# Supplementary Note: Side-Chain Swaps in a Nanobody Against an Endosialidase

## The chemical problem posed by the site

The target was an endosialidase from Eubacteriales, possibly a single domain of it. Its binding site is a strand-rich surface of mixed character. Lysines (Lys26, Lys42, Lys117) lie close to glutamates (Glu46, Glu59, Glu123), with small greasy patches around Ile47, Val61 and Phe120 between them. A binder must therefore match charge in some places and bury apolar surface in others, often within a few residues.

Target sequence: MSVVKELIRTDQDGTISFGNYELTKKTKLTDYEFKGDLYKIKTYNEITRLEKNDNLLYESVPGTAVTELDVNDTKVSYKISGNGNVSVTMGMQDDTEYRVVIDGVVAGHIKTSMGGKLSFSVELTEGKEAAVEIDVVG

The binder was a nanobody, numbered sequentially along the chain. In the starting model, CDR1 and CDR2 covered Val61, Lys117 and the Ser119 strand, while CDR3 lay over Lys26, Lys42, Tyr44 and Ile47.

Starting design: QVQLQESGGGLVQAGGSLRLSCVASGRISSDDPFVWFRQAPGKERKFVAAITDGVGTAAESVKGRFTISRDNAKNTVHLQMNSLKPEDTAVYYCHSIDFDDWDEYWGKGTQVTVSS

This is the structural model for those sequences.
């Protein structure tokens, strides 16, 4: 279990961690710089949303904490925690099919909507993390 | 300015069904999440179900019994509640957040009472 009390941080391996679903009030941090990009985090118990250069990267309803976010051209991976089941939306490439794997189980092959949004549900239990992996299908 | 109005609550016997509606007035983006919460007397408000980008998620306690859906043309969100139990008795609130403005909107609630 690992909420990100500073709202967003970069870890030694170059991954990003963000989100604090334990907060009862809307909380944000803007202009967080990493590798030439600007991040904005908005988080509390009802939502967690991370934007990169003003574009959606990650959103959950209800709020979550995410650790070890690693994004490259063909794969996204992270760990996610929260108080219960959540709806997750990722900002991905338009009109692209992705395979979503949660804790080693294929959740689906999903083609992004207009605007590159990829949405799926994650079943979370308090005190446990789930591993999410998203790959371009090719 | 956005206003949310719930409807469809009432008294129902255990095992029955109700369909709640939430109509938004004003400008809400089709991309903003809509959430149903409920609050039983003397209890904290609890998450019931959310819909974002057409994908609905329900709390484990109501999964398989409650289904959330959205009609963007009518700016309306529905909560279909089946196999109702006395523990589902609560005031049900519609909630949305405009993520661009970071503004929260709440309805006034609709009472659902499930008799044994």
């Amino acid at each position: 279990m690992s909420v990100v009390k500073e709202l967003i941080r970069t870890d030694q391996d170059g991954t990003i961690s963000f989100g604090n679903y334990e907060l009862t009030k809307k909380t944000k941090l803007t202009d967080y710089e990493f590798k030439g990009d600007l991040y904005k985090i908005k988080t509390y118990n009802e939502i967690t949303r991370l934007e990169k250069n003003d574009n959606l990267l990650y959103e959950s309803v209800p709020g979550t904490a995410v650790t070890e976010l690693d994004v490259n051209d063909t794969k996204v991976s992270y760990k996610i925690s929260g108080n219960g089941n959540v709806s997750v939306t990722m900002g991905m490439q338009d009109d692209t099919e992705y395979r979503v794997v949660i804790d080693g189980v294929v959740a689906g092959h999903i083609k992004t909507s207009m605007g590159g949004k990829l949405s799926f549900s994650v079943e979370l239990t308090e005190g446990k993390e789930a591993a999410v992996e998203i790959d371009v299908v090719g | 300015q956005v206003q949310l109005q719930e409807s469809g609550g009432g008294l129902v016997q255990a095992g029955g069904s109700l369909r709640l509606s939430c109509v938004a007035s004003g400008r809400i983006s089709s991309d903003d999440p809509f959430v149903w919460f409920r609050q039983a007397p003397g209890k904290e408000r609890k998450f019931v179900a959310a819909i974002t980008d057409g994908v609905g998620t329900a709390a484990e306690s109501v999964k398989g019994r409650f289904t959330i859906s959205r009609d963007n043309a009518k700016n309306t969100v529905h909560l279909q509640m089946n196999s109702l139990k006395p523990e589902d008795t609560a005031v049900y609130y519609c909630h949305s957040i405009d993520f661009d403005d970071w503004d929260e909107y709440w309805g006034k609630g609709t009472q659902v009472t499930v008799s044994s």

All structures and effects described here were computed from models of the interface; none was measured. Each design is compared with its parent, the best design up to that point.

## W102F

Introducing W102F was predicted to give looser binding, so the parent was retained. Trp102, in CDR3, lay over target residues Lys26, Lys42, Tyr44 and Ile47, and its backbone hydrogen-bonded to Lys26. Phe102 kept all of these contacts, and the backbone of Asp100 gained a hydrogen bond to Lys42. The contacts therefore do not explain the loss; the smaller aromatic surface may have contributed.

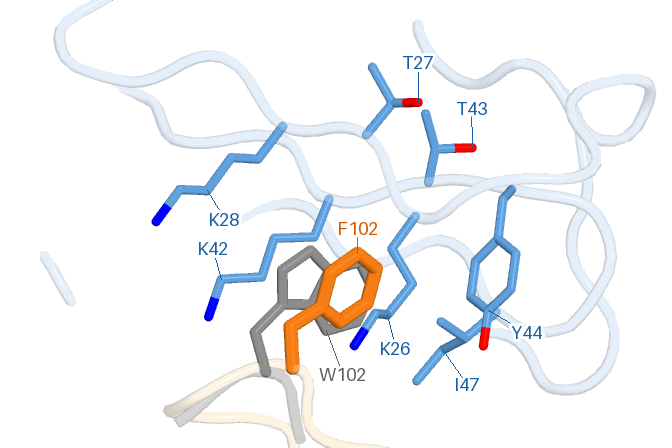
Close-up of W102F, with the old side chain in gray, the new one in orange and target residues, including Lys26, Lys42, Tyr44 and Ile47, in blue. Each close-up shows one of several predicted models, with close polar atoms joined by dashes; some don't hold up in repeat predictions, and the text doesn't count them.

## D100E/D101T

Under D100E/D101T, the predicted affinity moved upward, and this design became the parent. Both positions are in CDR3. Asp100 only grazed the target's Lys42, as did Glu100 after it, and residue 101 had no lasting target contact in either form. The contacts do not account for the gain, and since the swaps were made together, neither can be credited alone.

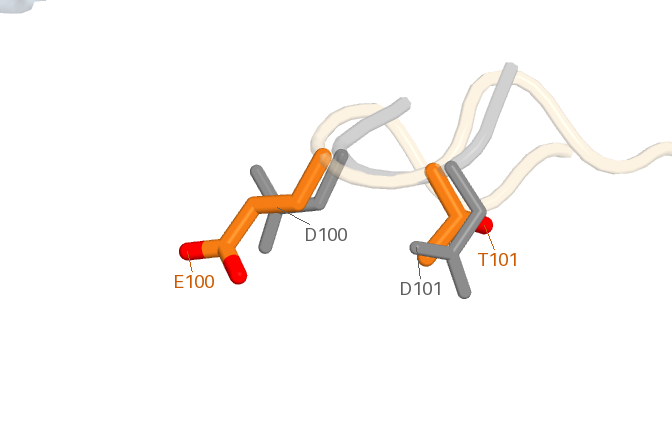
Close-up of D100E/D101T, with no target residue near enough to be drawn.

## W102F in the D100E/D101T parent

The modelled interaction made by the W102F variant lost strength against the parent, which stayed in place. Here Phe102 still covered Lys26, Lys42 and Ile47 and kept its backbone hydrogen bond to Lys26, but it no longer packed against Tyr44. Elsewhere, binder residue Asp53 lost its hydrogen bond to Ser119. The smaller ring probably filled the space beside Tyr44 less well in this background.

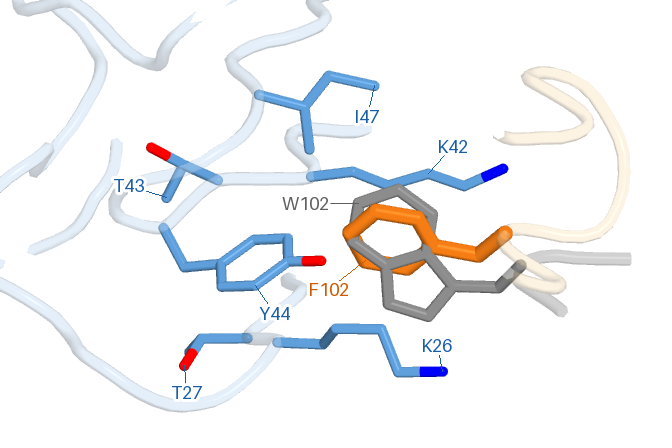
Close-up of W102F in the new parent, with target residues Lys26, Lys42, Tyr44 and Ile47 among those drawn.

## P33T

With P33T, the complex was predicted to form far less readily, and the parent was kept. Pro33, in CDR1, rested against the target's Val61. With threonine there, the model no longer placed the binder with confidence, so no new contacts can be read. A likely reason is that threonine's hydroxyl suits an apolar neighbor poorly.

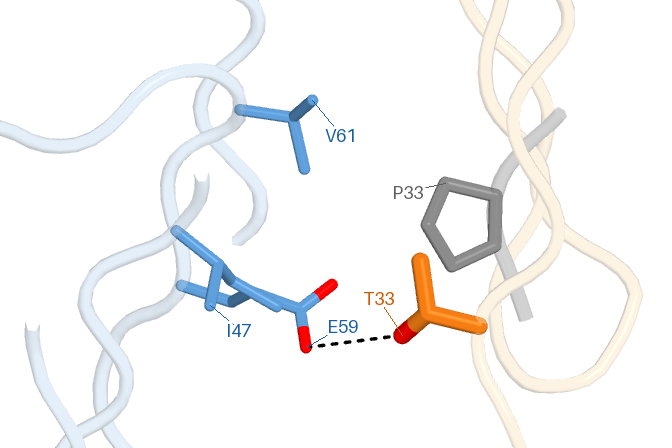
Close-up of P33T, with target residues Ile47, Glu59 and Val61.

## T52D

T52D was predicted to be a severe downgrade to binding, and it was not carried forward. Thr52, in CDR2, lightly touched Glu59, Val61, Ser87, Thr89 and Ser119 of the target. The aspartate variant had no reliable placement. Its negative charge would probably be unwelcome near Glu59 and poorly matched to Val61.

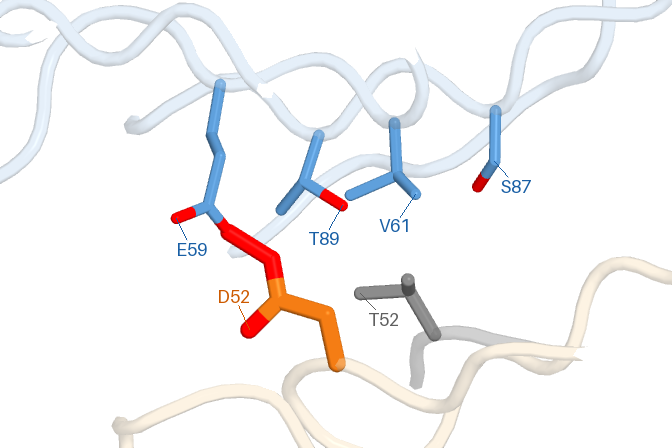
Close-up of T52D, with target residues Glu59, Val61, Ser87 and Thr89.

## V35R

Introducing V35R was predicted to give much looser binding, leaving the parent unchanged. Val35, in CDR1, made slight contact with the target's Val61. Arginine is both larger and charged, and the model could not settle on a trustworthy pose for it. The likely problem is a bulky cation set against an apolar residue.

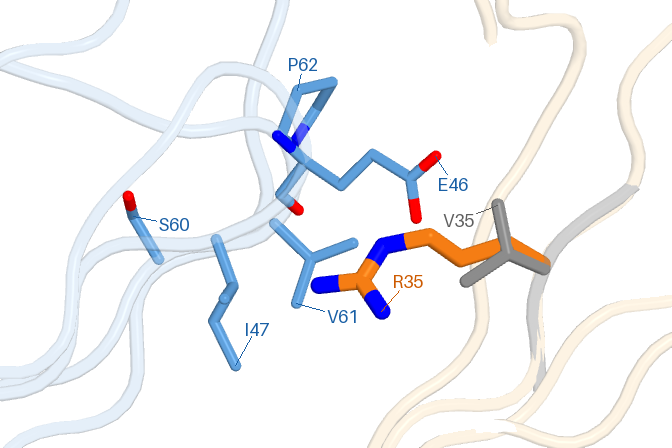
Close-up of V35R laid onto the earlier design's pose, with target residues Glu46, Ile47, Ser60, Val61 and Pro62.

## P33R

Under P33R, the predicted affinity moved sharply downward, and the parent stayed. The position is the one tested with P33T, where proline sat against the target's Val61. Arginine, like threonine, left the binder without a dependable placement. Both replacements brought polarity to a greasy contact, which is the simplest shared explanation.

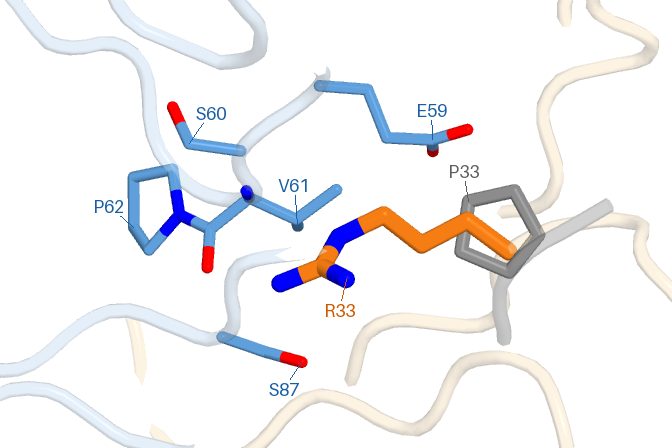
Close-up of P33R laid onto the earlier design's pose, with target residues Glu59, Ser60, Val61, Pro62 and Ser87.

## E104R

The modelled interaction made by the E104R variant was far weaker than the parent's, and the swap was dropped. Glu104, in CDR3, packed against Lys26 and hydrogen-bonded to Tyr44, although it also sat near the like-charged Glu46 of the target. Arginine might have eased that last clash, but no confident complex resulted. Its positive charge probably conflicted with Lys26.

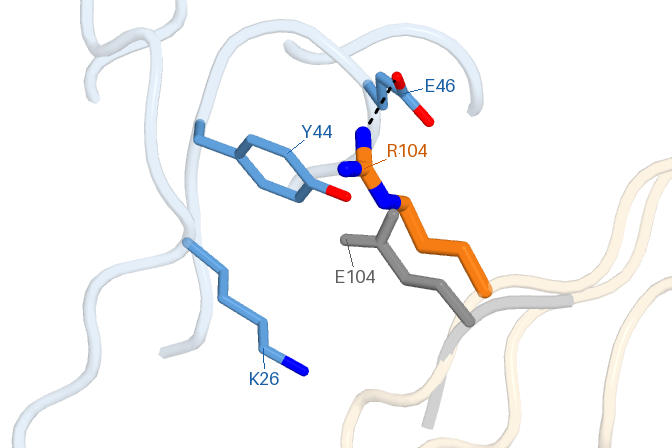
Close-up of E104R, with target residues Lys26, Tyr44 and Glu46.

## E104M

With E104M, the complex was predicted to form far less readily, and the parent held. Methionine is similar in length to glutamate but carries no charge, so this swap tested the acid rather than the reach. The binder again had no secure pose. The likely cost was the loss of a negative group beside Lys26 and of the hydrogen bond to Tyr44.

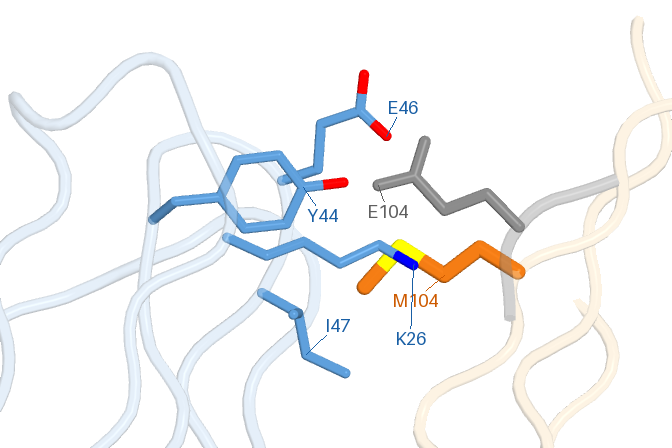
Close-up of E104M, with target residues Lys26, Tyr44, Glu46 and Ile47.

## W102F/E104D

W102F/E104D was predicted to be a severe downgrade to binding, and neither swap was kept. The pair altered two CDR3 neighbors that shared Lys26 and Tyr44, and the modelled placement became unreliable. W102F alone had been less damaging in this same parent, so the shorter acid may have added to the harm. The missing pose leaves the cause uncertain.

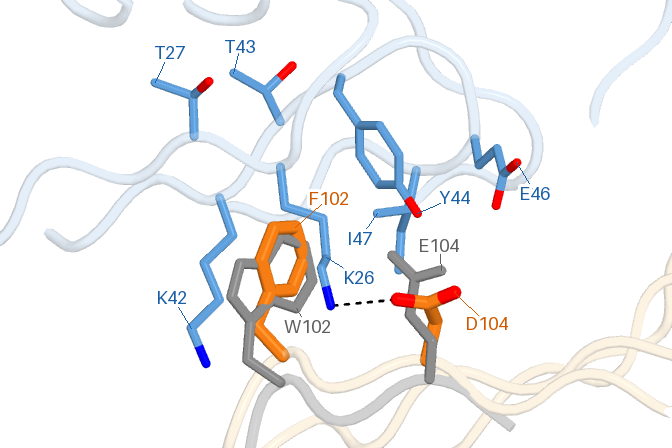
Close-up of W102F/E104D, with target residues Lys26, Lys42, Tyr44, Glu46 and Ile47 among those drawn.

## T52V

Introducing T52V was predicted to give tighter binding, and the design became the new parent. Val52 still brushed Glu59, Ser87, Thr89 and Ser119, but it no longer touched Val61, and binder residue Ala50 also lost its packing there. The listed contacts thus do not show where the gain arose. Valine is close to threonine in size and lacks the hydroxyl, so lower polarity may have helped.

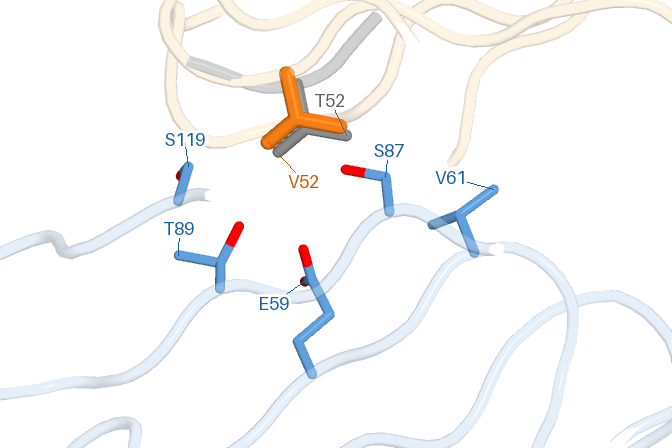
Close-up of T52V, with target residues Glu59, Val61, Ser87, Thr89 and Ser119.

## V35A

Under V35A, the predicted affinity moved downward, and the parent was retained. Ala35 still lightly touched Val61, but the whole binder shifted. Asp31 came to pack on Lys117, and Phe37 and Phe47 on Val61. In exchange, Val55 lost its packing on Ser119, His95 its hydrogen bond to Glu46, and Phe99 its backbone hydrogen bond to Lys42. The smaller side chain probably supported the original placement less well.

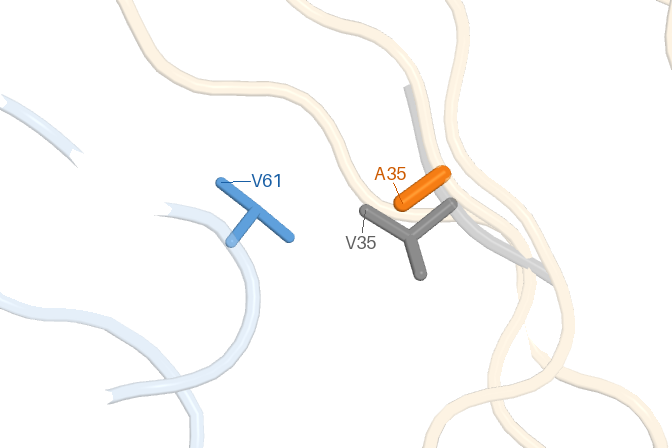
Close-up of V35A, with target residue Val61.

## V55I

The modelled interaction made by the V55I variant lost strength against the parent, which was kept. Val55, in CDR2, packed on Ser119 and Phe120 of the target, and Ile55 did the same. The contacts therefore offer no explanation, though the slightly larger side chain may have fitted less comfortably.

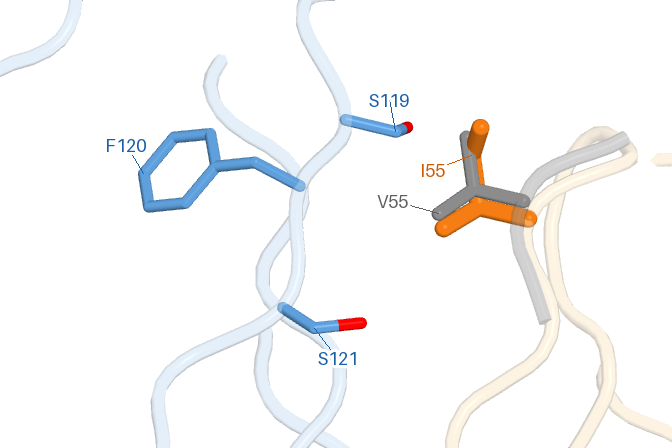
Close-up of V55I, with target residues Ser119, Phe120 and Ser121.

## W102F in the T52V parent

With W102F in this background, the complex was predicted to form more readily, and the design became the parent. Phe102 kept the tryptophan's packing on Lys26, Lys42, Tyr44 and Ile47, along with the backbone hydrogen bond to Lys26. Asp53 also gained packing on Ser119, and the backbone of Glu100 a hydrogen bond to Lys42. The same swap had fared worse in both earlier parents, so its value appears to depend on the surrounding residues.

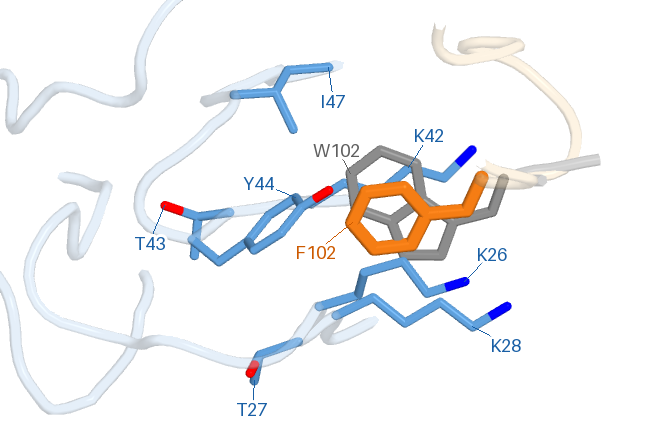
Close-up of W102F in the T52V parent, with target residues Lys26, Lys42, Tyr44 and Ile47 among those drawn.

## F99P

F99P was predicted to be an upgrade to binding, and it was carried forward. Phe99, in CDR3, packed on Ile47, Arg49, Glu59 and Val61. Pro99 gave up Ile47 and Val61 but held Arg49, Glu59 and the backbone hydrogen bond to Lys42, while Val52 gained packing on Ser87. A large aromatic ring was evidently not essential here, perhaps because much of its surroundings is charged.

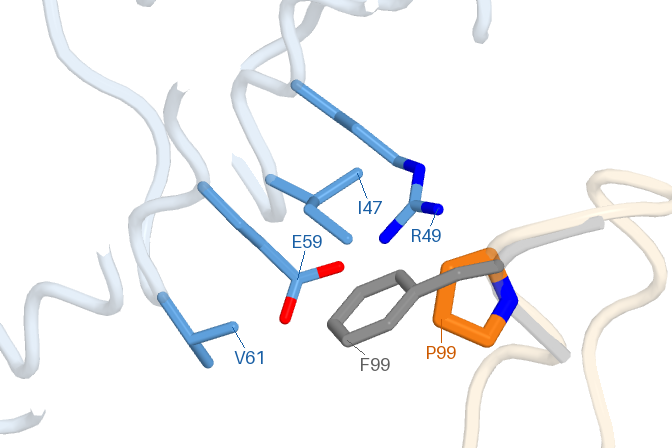
Close-up of F99P, with target residues Ile47, Arg49, Glu59 and Val61.

## D53E/E104D

Introducing D53E/E104D was predicted to give steady binding, so the parent was not replaced. In CDR2, Asp53 had packed on and hydrogen-bonded to Ser119; Glu53 turned to Lys117 and formed a salt bridge. In CDR3, Asp104 gave up both contacts with Tyr44 but formed a salt bridge with Lys26, still near Glu46. Val52 also lost its packing on Ser87. These gains and losses may have offset each other, though the individual effects cannot be separated.

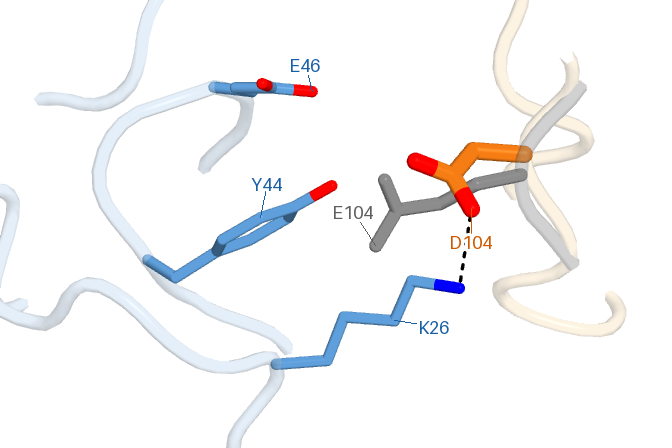
Close-up of E104D from the D53E/E104D design, with target residues Lys26, Tyr44 and Glu46.

## The final design

The best design overall was the one completed by F99P, which also carried D100E/D101T, T52V and W102F. Its binding was predicted to be far better than that of the starting design, with a confidently modelled interface.

Final design: QVQLQESGGGLVQAGGSLRLSCVASGRISSDDPFVWFRQAPGKERKFVAAIVDGVGTAAESVKGRFTISRDNAKNTVHLQMNSLKPEDTAVYYCHSIDPETFDEYWGKGTQVTVSS

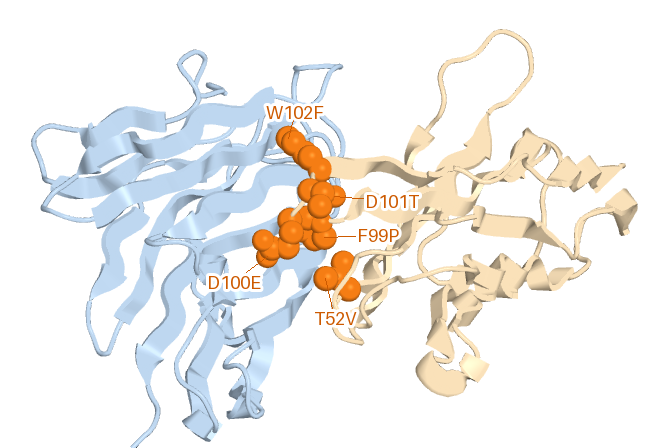
The whole final complex, with the target in pale blue, the binder in pale orange and the side chains that differ from the start shown as orange spheres.

## What this target wants from a binder

The predictions favor a compact, apolar surface facing the target's Val61. Binder position 33 should stay proline, since threonine and arginine both failed badly there, and position 35 should stay valine, since alanine was worse and arginine far worse. Position 52 favors valine over threonine and should not carry an aspartate near Glu59. At position 55, valine was preferred to isoleucine.

Around Lys26 and Tyr44, the binder needs an acid at position 104. Glutamate is the safer choice: arginine and methionine were strongly disfavored, while aspartate was tried only alongside other swaps, with mixed results. Position 102 needs an aromatic side chain, but whether phenylalanine beats tryptophan depends on the background. Proline serves at position 99 in the final context.

Glu100 formed a modelled salt bridge with Arg49 in the final complex, although the benefit of D100E was never separated from that of D101T. At position 53, either acid may serve, aspartate through Ser119 or glutamate through Lys117, but that comparison was also made only in combination. Above all, the predictions advise against placing polar or charged groups against Val61, or positive charge beside Lys26.